Biochemist: Which surface of YchJ, the UPF0225 protein from Methylophaga frappieri, does this minibinder cover?

Target sequence: MATQLMRARYSAFTLGKIDFLLQTLHPDKRQPDDREHLETICATTTWLGLTILANTQQTDTASVEFVAFYDDSPLGQLHERSQFTYETGLWFYRDGLILPPVSLPRNAVCLCGSGLKFKRCHGR

Starting binder: QEVKSVSKEVNWRMVEAIKKAKRLSRKNRRIKRLVRKIRKILFKFEFAKLRTEEDKELLLKYYRQLLEALKSQ

Backbone model:
């Protein structure tokens, strides 16, 4: 399932499992400097949570729309509609469209675990 | 931990510089801004898989500026 691969790749980003990220990237989309870029992303980004907003699947393709949140001020968001292909019994990530940030409630508890409301923490 | 090529050794120097930049970004607005700019470009490269020549040039520029800011600490 493409959503299972999406969740596994998110976990790999949180844990810095670069080899898994490279292996699950479709070969047609690989670039020589992917490793260095992924390492830098992991080194500079503390992920705070993942929300899957939608998914559609056909025979050997899938689209998964998600928002991944990261620690930044104001709150970092990666909102993406990602494309996946099923080939030889395996799902691969290909690419995606980066979308505008989603709106978040100001009075909700912040995703960082501080106990502060969003407006007083990462919503400033 | 697997030992790899010379390019992996260079990559460790980069990663250590970036880790220092993340630590310093809490109290240095210039470093914080540069880290954000680098991250945005890398998101395009790795998540959108979109690599324009302009963004490649900007990435190198911001990287040089980050290294300069780290030396002046």
């Amino acid at each position: 399932m493409a959503t299972q691969l999406m969740r596994a790749r998110y976990s790999a980003f949180t844990l810095g499992k670069i080899d898994f990220l490279l292996q699950t990237l479709h070969p047609d989309k690989r670039q020589p400097d992917d490793r260095e870029h992924l390492e830098t992303i992991c080194a500079t980004t503390t992920w705070l949570g993942l929300t899957i907003l939608a998914n559609t699947q056909q025979t050997d393709t899938a689209s998964v729309e998600f928002v991944a949140f990261y620690d930044d001020s104001p709150l970092g968001q990666l909102h993406e509609r990602s494309q996946f292909t099923y080939e030889t019994g395996l799902w691969f990530y290909r690419d995606g469209l980066i979308l505008p940030p989603v709106s978040l409630p100001r009075n909700a508890v912040c995703l960082c675990g501080s106990g502060l409301k969003f407006k007083r923490c990462h919503g400033r | 931990q697997e030992v790899k090529s010379v390019s992996k050794e260079v990559n460790w120097r980069m990663v250590e510089a970036i880790k220092k930049a993340k630590r310093l970004s809490r109290k240095n607005r210039r470093i914080k801004r540069l880290v954000r700019k680098i991250r945005k470009i890398l998101f395009k490269f790795e998540f959108a898989k979109l690599r324009t020549e302009e963004d490649k040039e900007l990435l190198l520029k911001y990287y040089r500026q980050l290294l300069e800011a780290l030396k002046s600490q």

Structural biologist: It covers the target helix running from Asp34 to Thr44, plus neighboring strands and loops, where hydrophobic side chains lie among acidic ones. All structures and binding effects here are computed rather than measured, and may be mistaken.

Biochemist: Tell me plainly whether the first trial, V15T with I18L in the binder's first helix, helps or harms binding.

Structural biologist: It is predicted to help. Valine only grazed the target, whereas threonine brings a hydroxyl and hydrogen-bonds to target Thr40. Leucine keeps isoleucine's contact with target Thr44 but leaves Thr40. The new bond may explain the gain, though the replacements come together. Both carry forward into the parent, our best design so far.

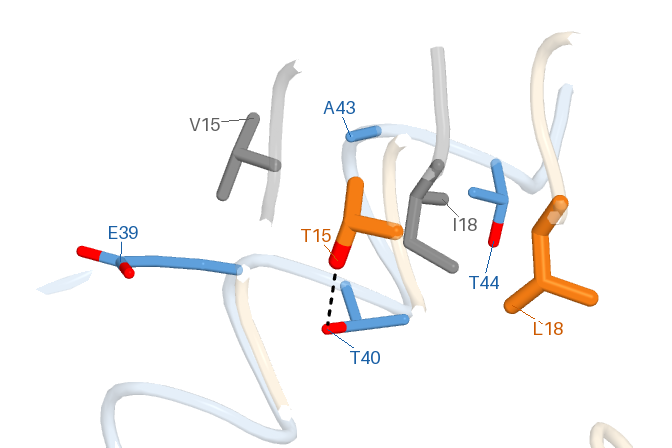
V15T and I18L near target Thr40 and Thr44, with old side chains gray, new ones orange and target residues blue. Each close-up shows one of several predicted models, with close polar atoms joined by dashes; the discussion ignores those that don't recur across predictions.

Biochemist: What is expected of L42M, F43Y and E46Y, in the second helix, relative to that parent?

Structural biologist: Binding is likely much impaired. Methionine loses leucine's contacts with target His37 and Ile41. Binder Tyr43 hydrogen-bonds to target Thr45 but gives up Trp47 and Leu78, while binder Tyr46 leaves target His37 and Ile41 for Arg9 and Phe13. The new contacts seem poor compensation for the lost packing.

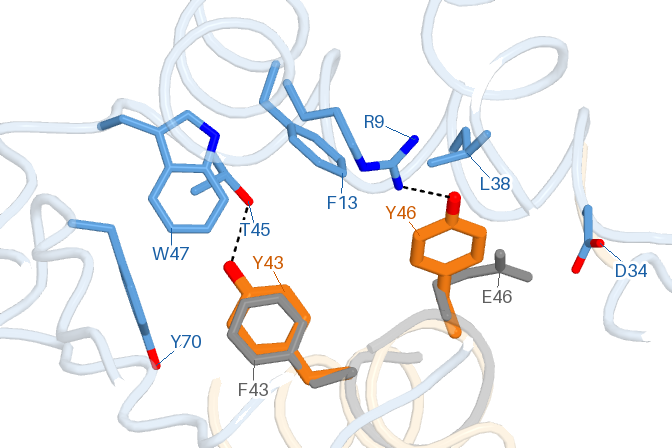
E46Y and F43Y with target Arg9, Phe13, Thr45 and Trp47.

Biochemist: Does E46Y hurt or help when paired with R39G in the same helix?

Structural biologist: It hurts predicted binding badly. Glycine forfeits arginine's salt bridge to target Asp72 and its contact with Tyr70, and may loosen the helix. Tyrosine retains target His37 and Ile41 this time, but binder Leu42 loses its hold on the target helix.

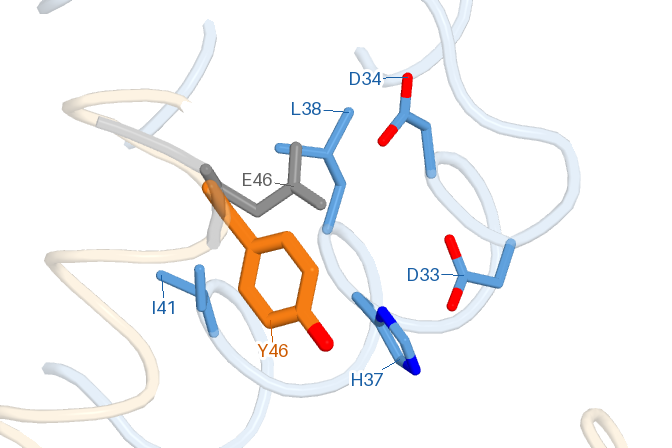
E46Y beside target Asp34, His37, Leu38 and Ile41.

Biochemist: Do A48K, at the second helix's end, and R51L, in the following loop, help or harm?

Structural biologist: They harm modelled binding. Alanine rested against target Ile98, which lysine only brushes. Leucine still meets target Gln31, but cannot reproduce arginine's salt bridges to Asp33 and Asp34 or its hydrogen bond to His37. That acidic patch may prefer a polar partner.

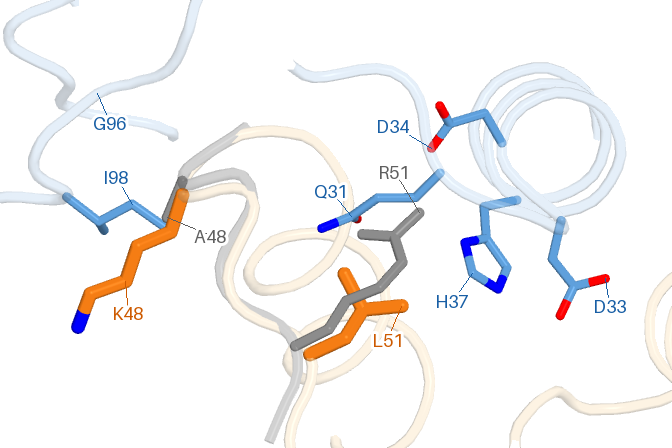
R51L and A48K near target Asp33, Asp34 and Ile98.

Biochemist: Give me the expected outcome of R36M and E46D, both in the second helix.

Structural biologist: Likely far weaker binding than the parent's. Methionine drops the salt bridge to target Asp72 and the hydrogen bond to Ser73's backbone. Aspartate, shorter than glutamate, no longer reaches target Leu38 or hydrogen-bonds to His37, yet stays near the like charge of Asp34.

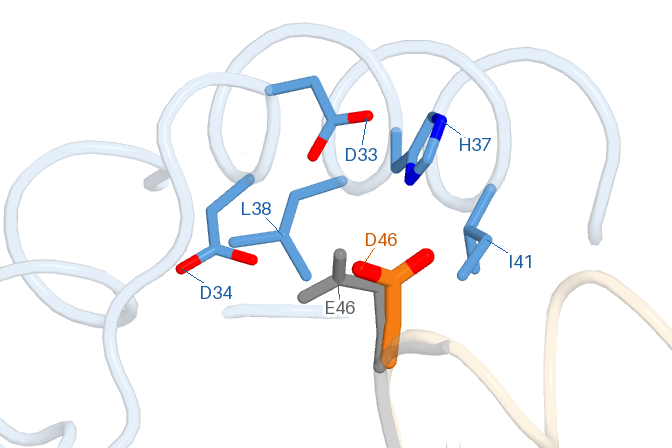
E46D among target Asp34, His37 and Leu38.

Biochemist: Say whether K8E in the first helix, R39K in the second and K49R in the loop hurt or help.

Structural biologist: They hurt, by prediction. Binder Glu8 withdraws from target Glu36, plausibly through repulsion. Binder Lys39 hydrogen-bonds to target Thr44 and Thr45 instead of engaging Tyr70 and Asp72, so keeping the charge does not keep the partners. Binder Arg49 preserves most of lysine's contacts.

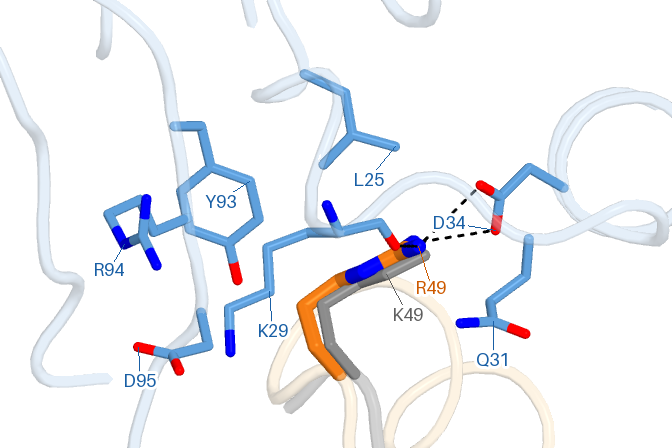
K49R with target Leu25, Lys29, Asp34 and Tyr93.

Biochemist: Plainly, does K22D in the first helix, with L42W and A48G in the second, help or harm?

Structural biologist: It greatly harms predicted binding. Aspartate loses lysine's hydrogen bond to target Thr46. Tryptophan, despite its bulk, misses target Ile41, which leucine reached, and glycine lacks the methyl that met target Ile98. Any of these losses could contribute.

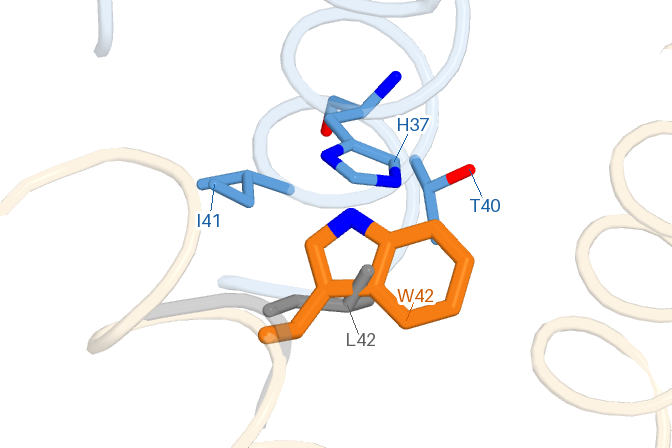
L42W against target His37, Thr40 and Ile41.

Biochemist: How should F43Q, F45Y and F47D, along the second helix, compare with the parent?

Structural biologist: Binding is expected to be severely impaired. The variant cannot be placed reliably, so its contacts are unknown. In the parent, binder Phe43 and Phe47 nestle against target Ile41, Trp47 and Leu78, and binder Phe45 meets target His37. Glutamine and aspartate presumably suit that hydrophobic patch poorly.

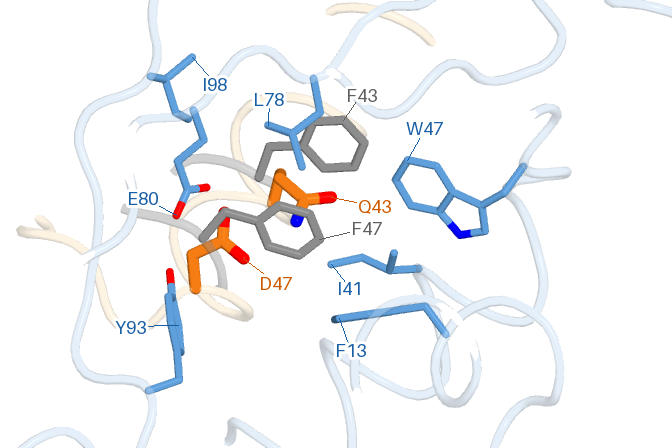
F47D and F43Q laid onto the parent's pose, near target Ile41, Trp47 and Leu78.

Biochemist: Do F43W and F47G in that helix, plus K49R in the loop, hurt or help?

Structural biologist: They hurt computed binding a great deal. Tryptophan keeps phenylalanine's partners and adds a hydrogen bond to target Tyr70, and arginine retains the salt bridge to target Asp34. Glycine makes backbone hydrogen bonds but vacates target Phe13, Ile41, Trp47 and Leu78. The missing ring is a plausible cause, though this trial does not isolate it.

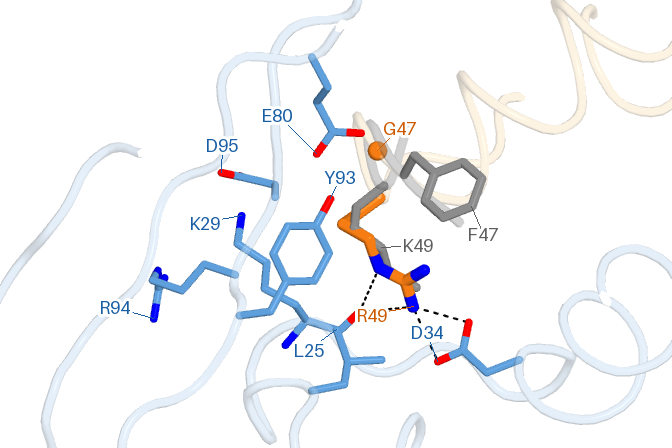
K49R and F47G near target Lys29, Asp34 and Tyr93.

Biochemist: Tell me whether K19E in the first helix, with L42F and K44F in the second, helps or harms.

Structural biologist: It is predicted to harm binding. Binder Glu19 settles against target Ala43, binder Phe42 keeps leucine's partners, and binder Phe44, like the lysine before it, hardly reaches target Ile98. Elsewhere, binder Phe47 and Ala48 lose target Trp47 and Ile98 respectively. The replaced residues' own contacts do not explain the decline.

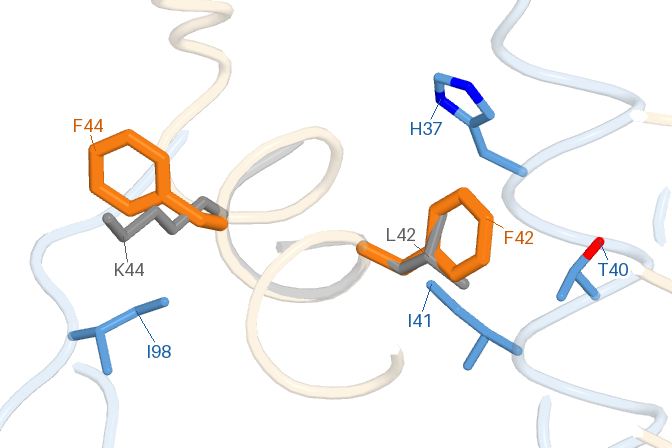
L42F and K44F with target His37, Thr40, Ile41 and Ile98.

Biochemist: Report the expected outcome of F45S and A48I in the second helix.

Structural biologist: Likely much poorer binding than the parent's. Serine scarcely reaches target His37, where the phenyl ring lay. Isoleucine maintains alanine's contact with target Ile98, but binder Phe47 slips from target Trp47. Lost aromatic packing and a bulkier branched residue could both matter.

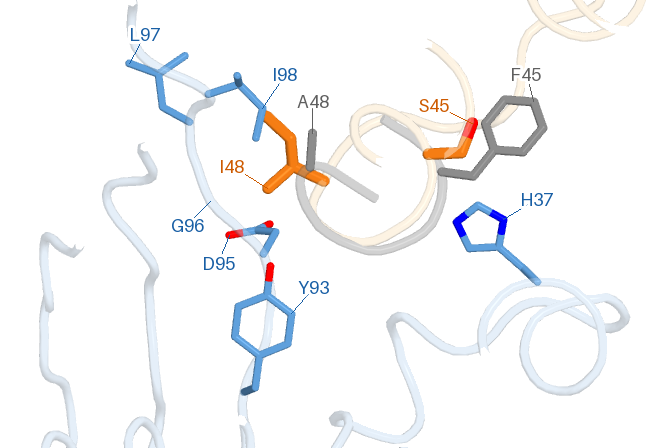
A48I and F45S near target His37, Gly96 and Ile98.

Biochemist: Do N11S and S25V in the first helix, with R51Q in the loop, hurt or help?

Structural biologist: They help predicted binding, and all three enter the new parent. Serine touches target Glu36 as asparagine did, and binder position 25 makes no lasting contact either way. Glutamine trades arginine's contacts, salt bridges included, for a hydrogen bond to target Asp33. A neutral polar partner seems sufficient there, but the contacts leave the gain unexplained.

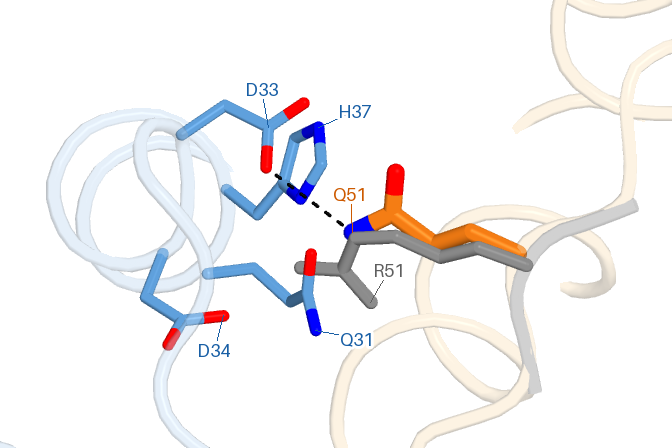
R51Q beside target Gln31, Asp33, Asp34 and His37.

Biochemist: On this new parent, do F47I in the second helix and K49P just beyond it help or harm?

Structural biologist: They sharply harm modelled binding. Isoleucine keeps part of the ring's packing but loses target Ile41 and the backbone hydrogen bond with Gly96. Proline gives up lysine's salt bridge to target Asp34 and its hydrogen bond to Lys29's backbone, and may constrain the loop.

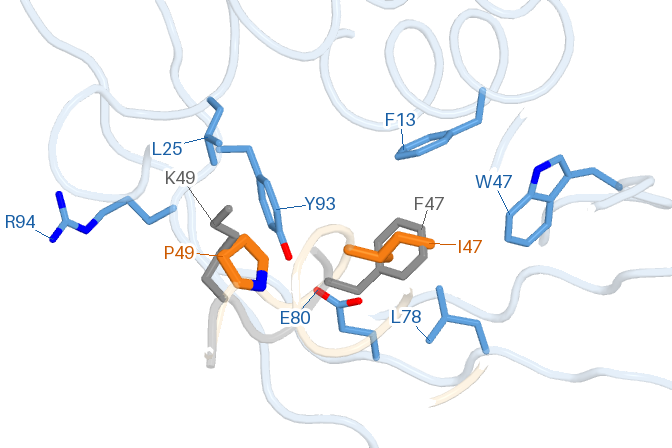
F47I and K49P among target Phe13, Leu25, Trp47 and Tyr93.

Biochemist: What is expected from K22R in the first helix, with K32R and A48E in the second?

Structural biologist: Binding is likely comparable, so the parent stays. Binder Arg22 preserves the hydrogen bond to target Thr46, while binder Arg32 loses the one to target Ser73. Glutamate adds contact with target Leu97 and a hydrogen bond to Ile98's backbone. Gains and losses may cancel.

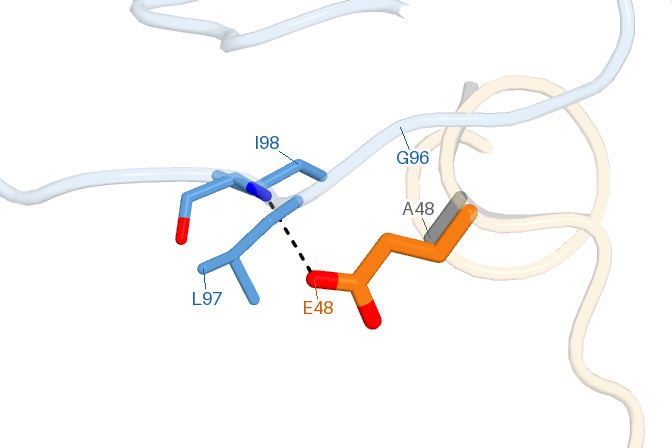
A48E alongside target Gly96, Leu97 and Ile98.

Biochemist: Say whether A48E hurts or helps alongside E46V in the same helix.

Structural biologist: Neither, by prediction, and the parent is retained. Binder Glu48 again bonds to target Ile98's backbone. Valine loses the hydrogen bond to target His37 but still lies against His37, Leu38 and Ile41, without placing a negative charge near Asp34. Fit may matter more than charge here.

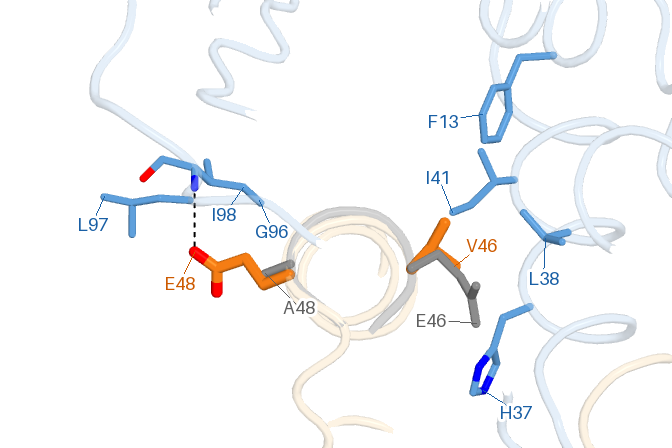
E46V and A48E with target His37, Leu38, Ile41 and Ile98.

Biochemist: Do S11A in the first helix and F43L and F47Q in the second help or harm?

Structural biologist: They are predicted to harm binding severely. No dependable arrangement of the complex emerges, so new contacts cannot be read. The parent's serine touched target Glu36, and its rings covered target Ile41, Trp47 and Leu78. Smaller leucine and polar glutamine probably cover that patch less well.

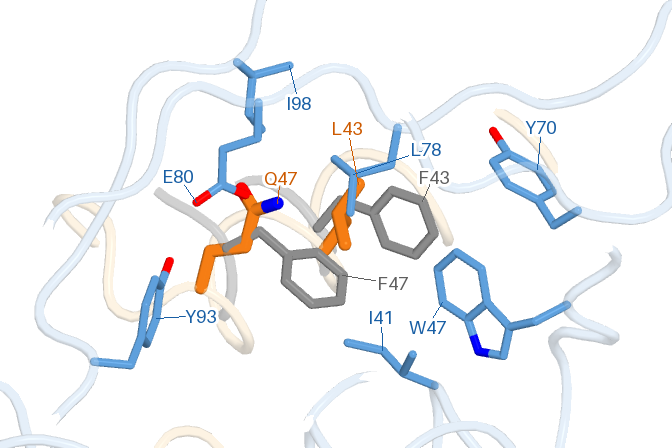
F47Q and F43L laid onto the parent's pose, near target Ile41, Trp47, Tyr70 and Leu78.

Biochemist: Which design is best overall, and what does this target want?

Structural biologist: The best carries N11S, V15T, I18L, S25V and R51Q, with a confidently modelled interface and better predicted binding than the start.

Final binder: QEVKSVSKEVSWRMTEALKKAKRLVRKNRRIKRLVRKIRKILFKFEFAKLQTEEDKELLLKYYRQLLEALKSQ

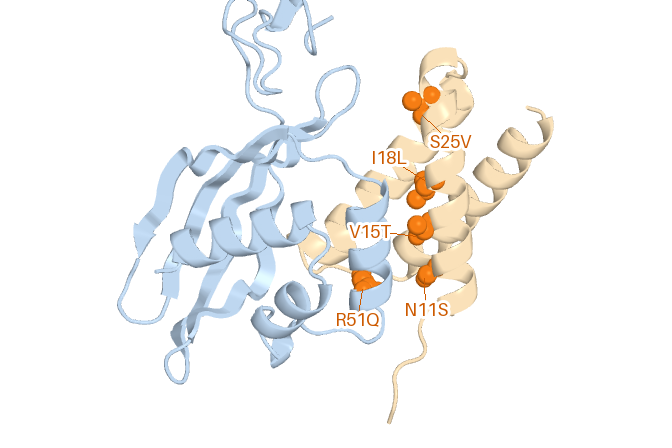
The whole final complex, with the target pale blue, the binder pale orange and side chains that differ from the start as orange spheres.

Structural biologist: Since replacements come in groups, preferences at single positions are inferences. The predictions favor a hydrophobic center on the binder: phenylalanines at 43 and 47 over target Ile41, Trp47 and Leu78, with leucine at 42 and an aromatic ring at 45 against target His37. Binder position 46 accepts glutamate or, alongside A48E, valine, both reaching target His37, Leu38 and Ile41.

Around that center, they favor binder Arg36 and Arg39 facing target Asp72, binder Lys49 facing target Asp34, and neutral hydrogen-bonding residues at binder positions 15 and 51 for target Thr40 and Asp33. Alanine or glutamate suits binder position 48. They disfavor designs that strip the central rings, enlarge binder Leu42, put tyrosine or aspartate at binder position 46, or surrender a salt bridge to target Asp72.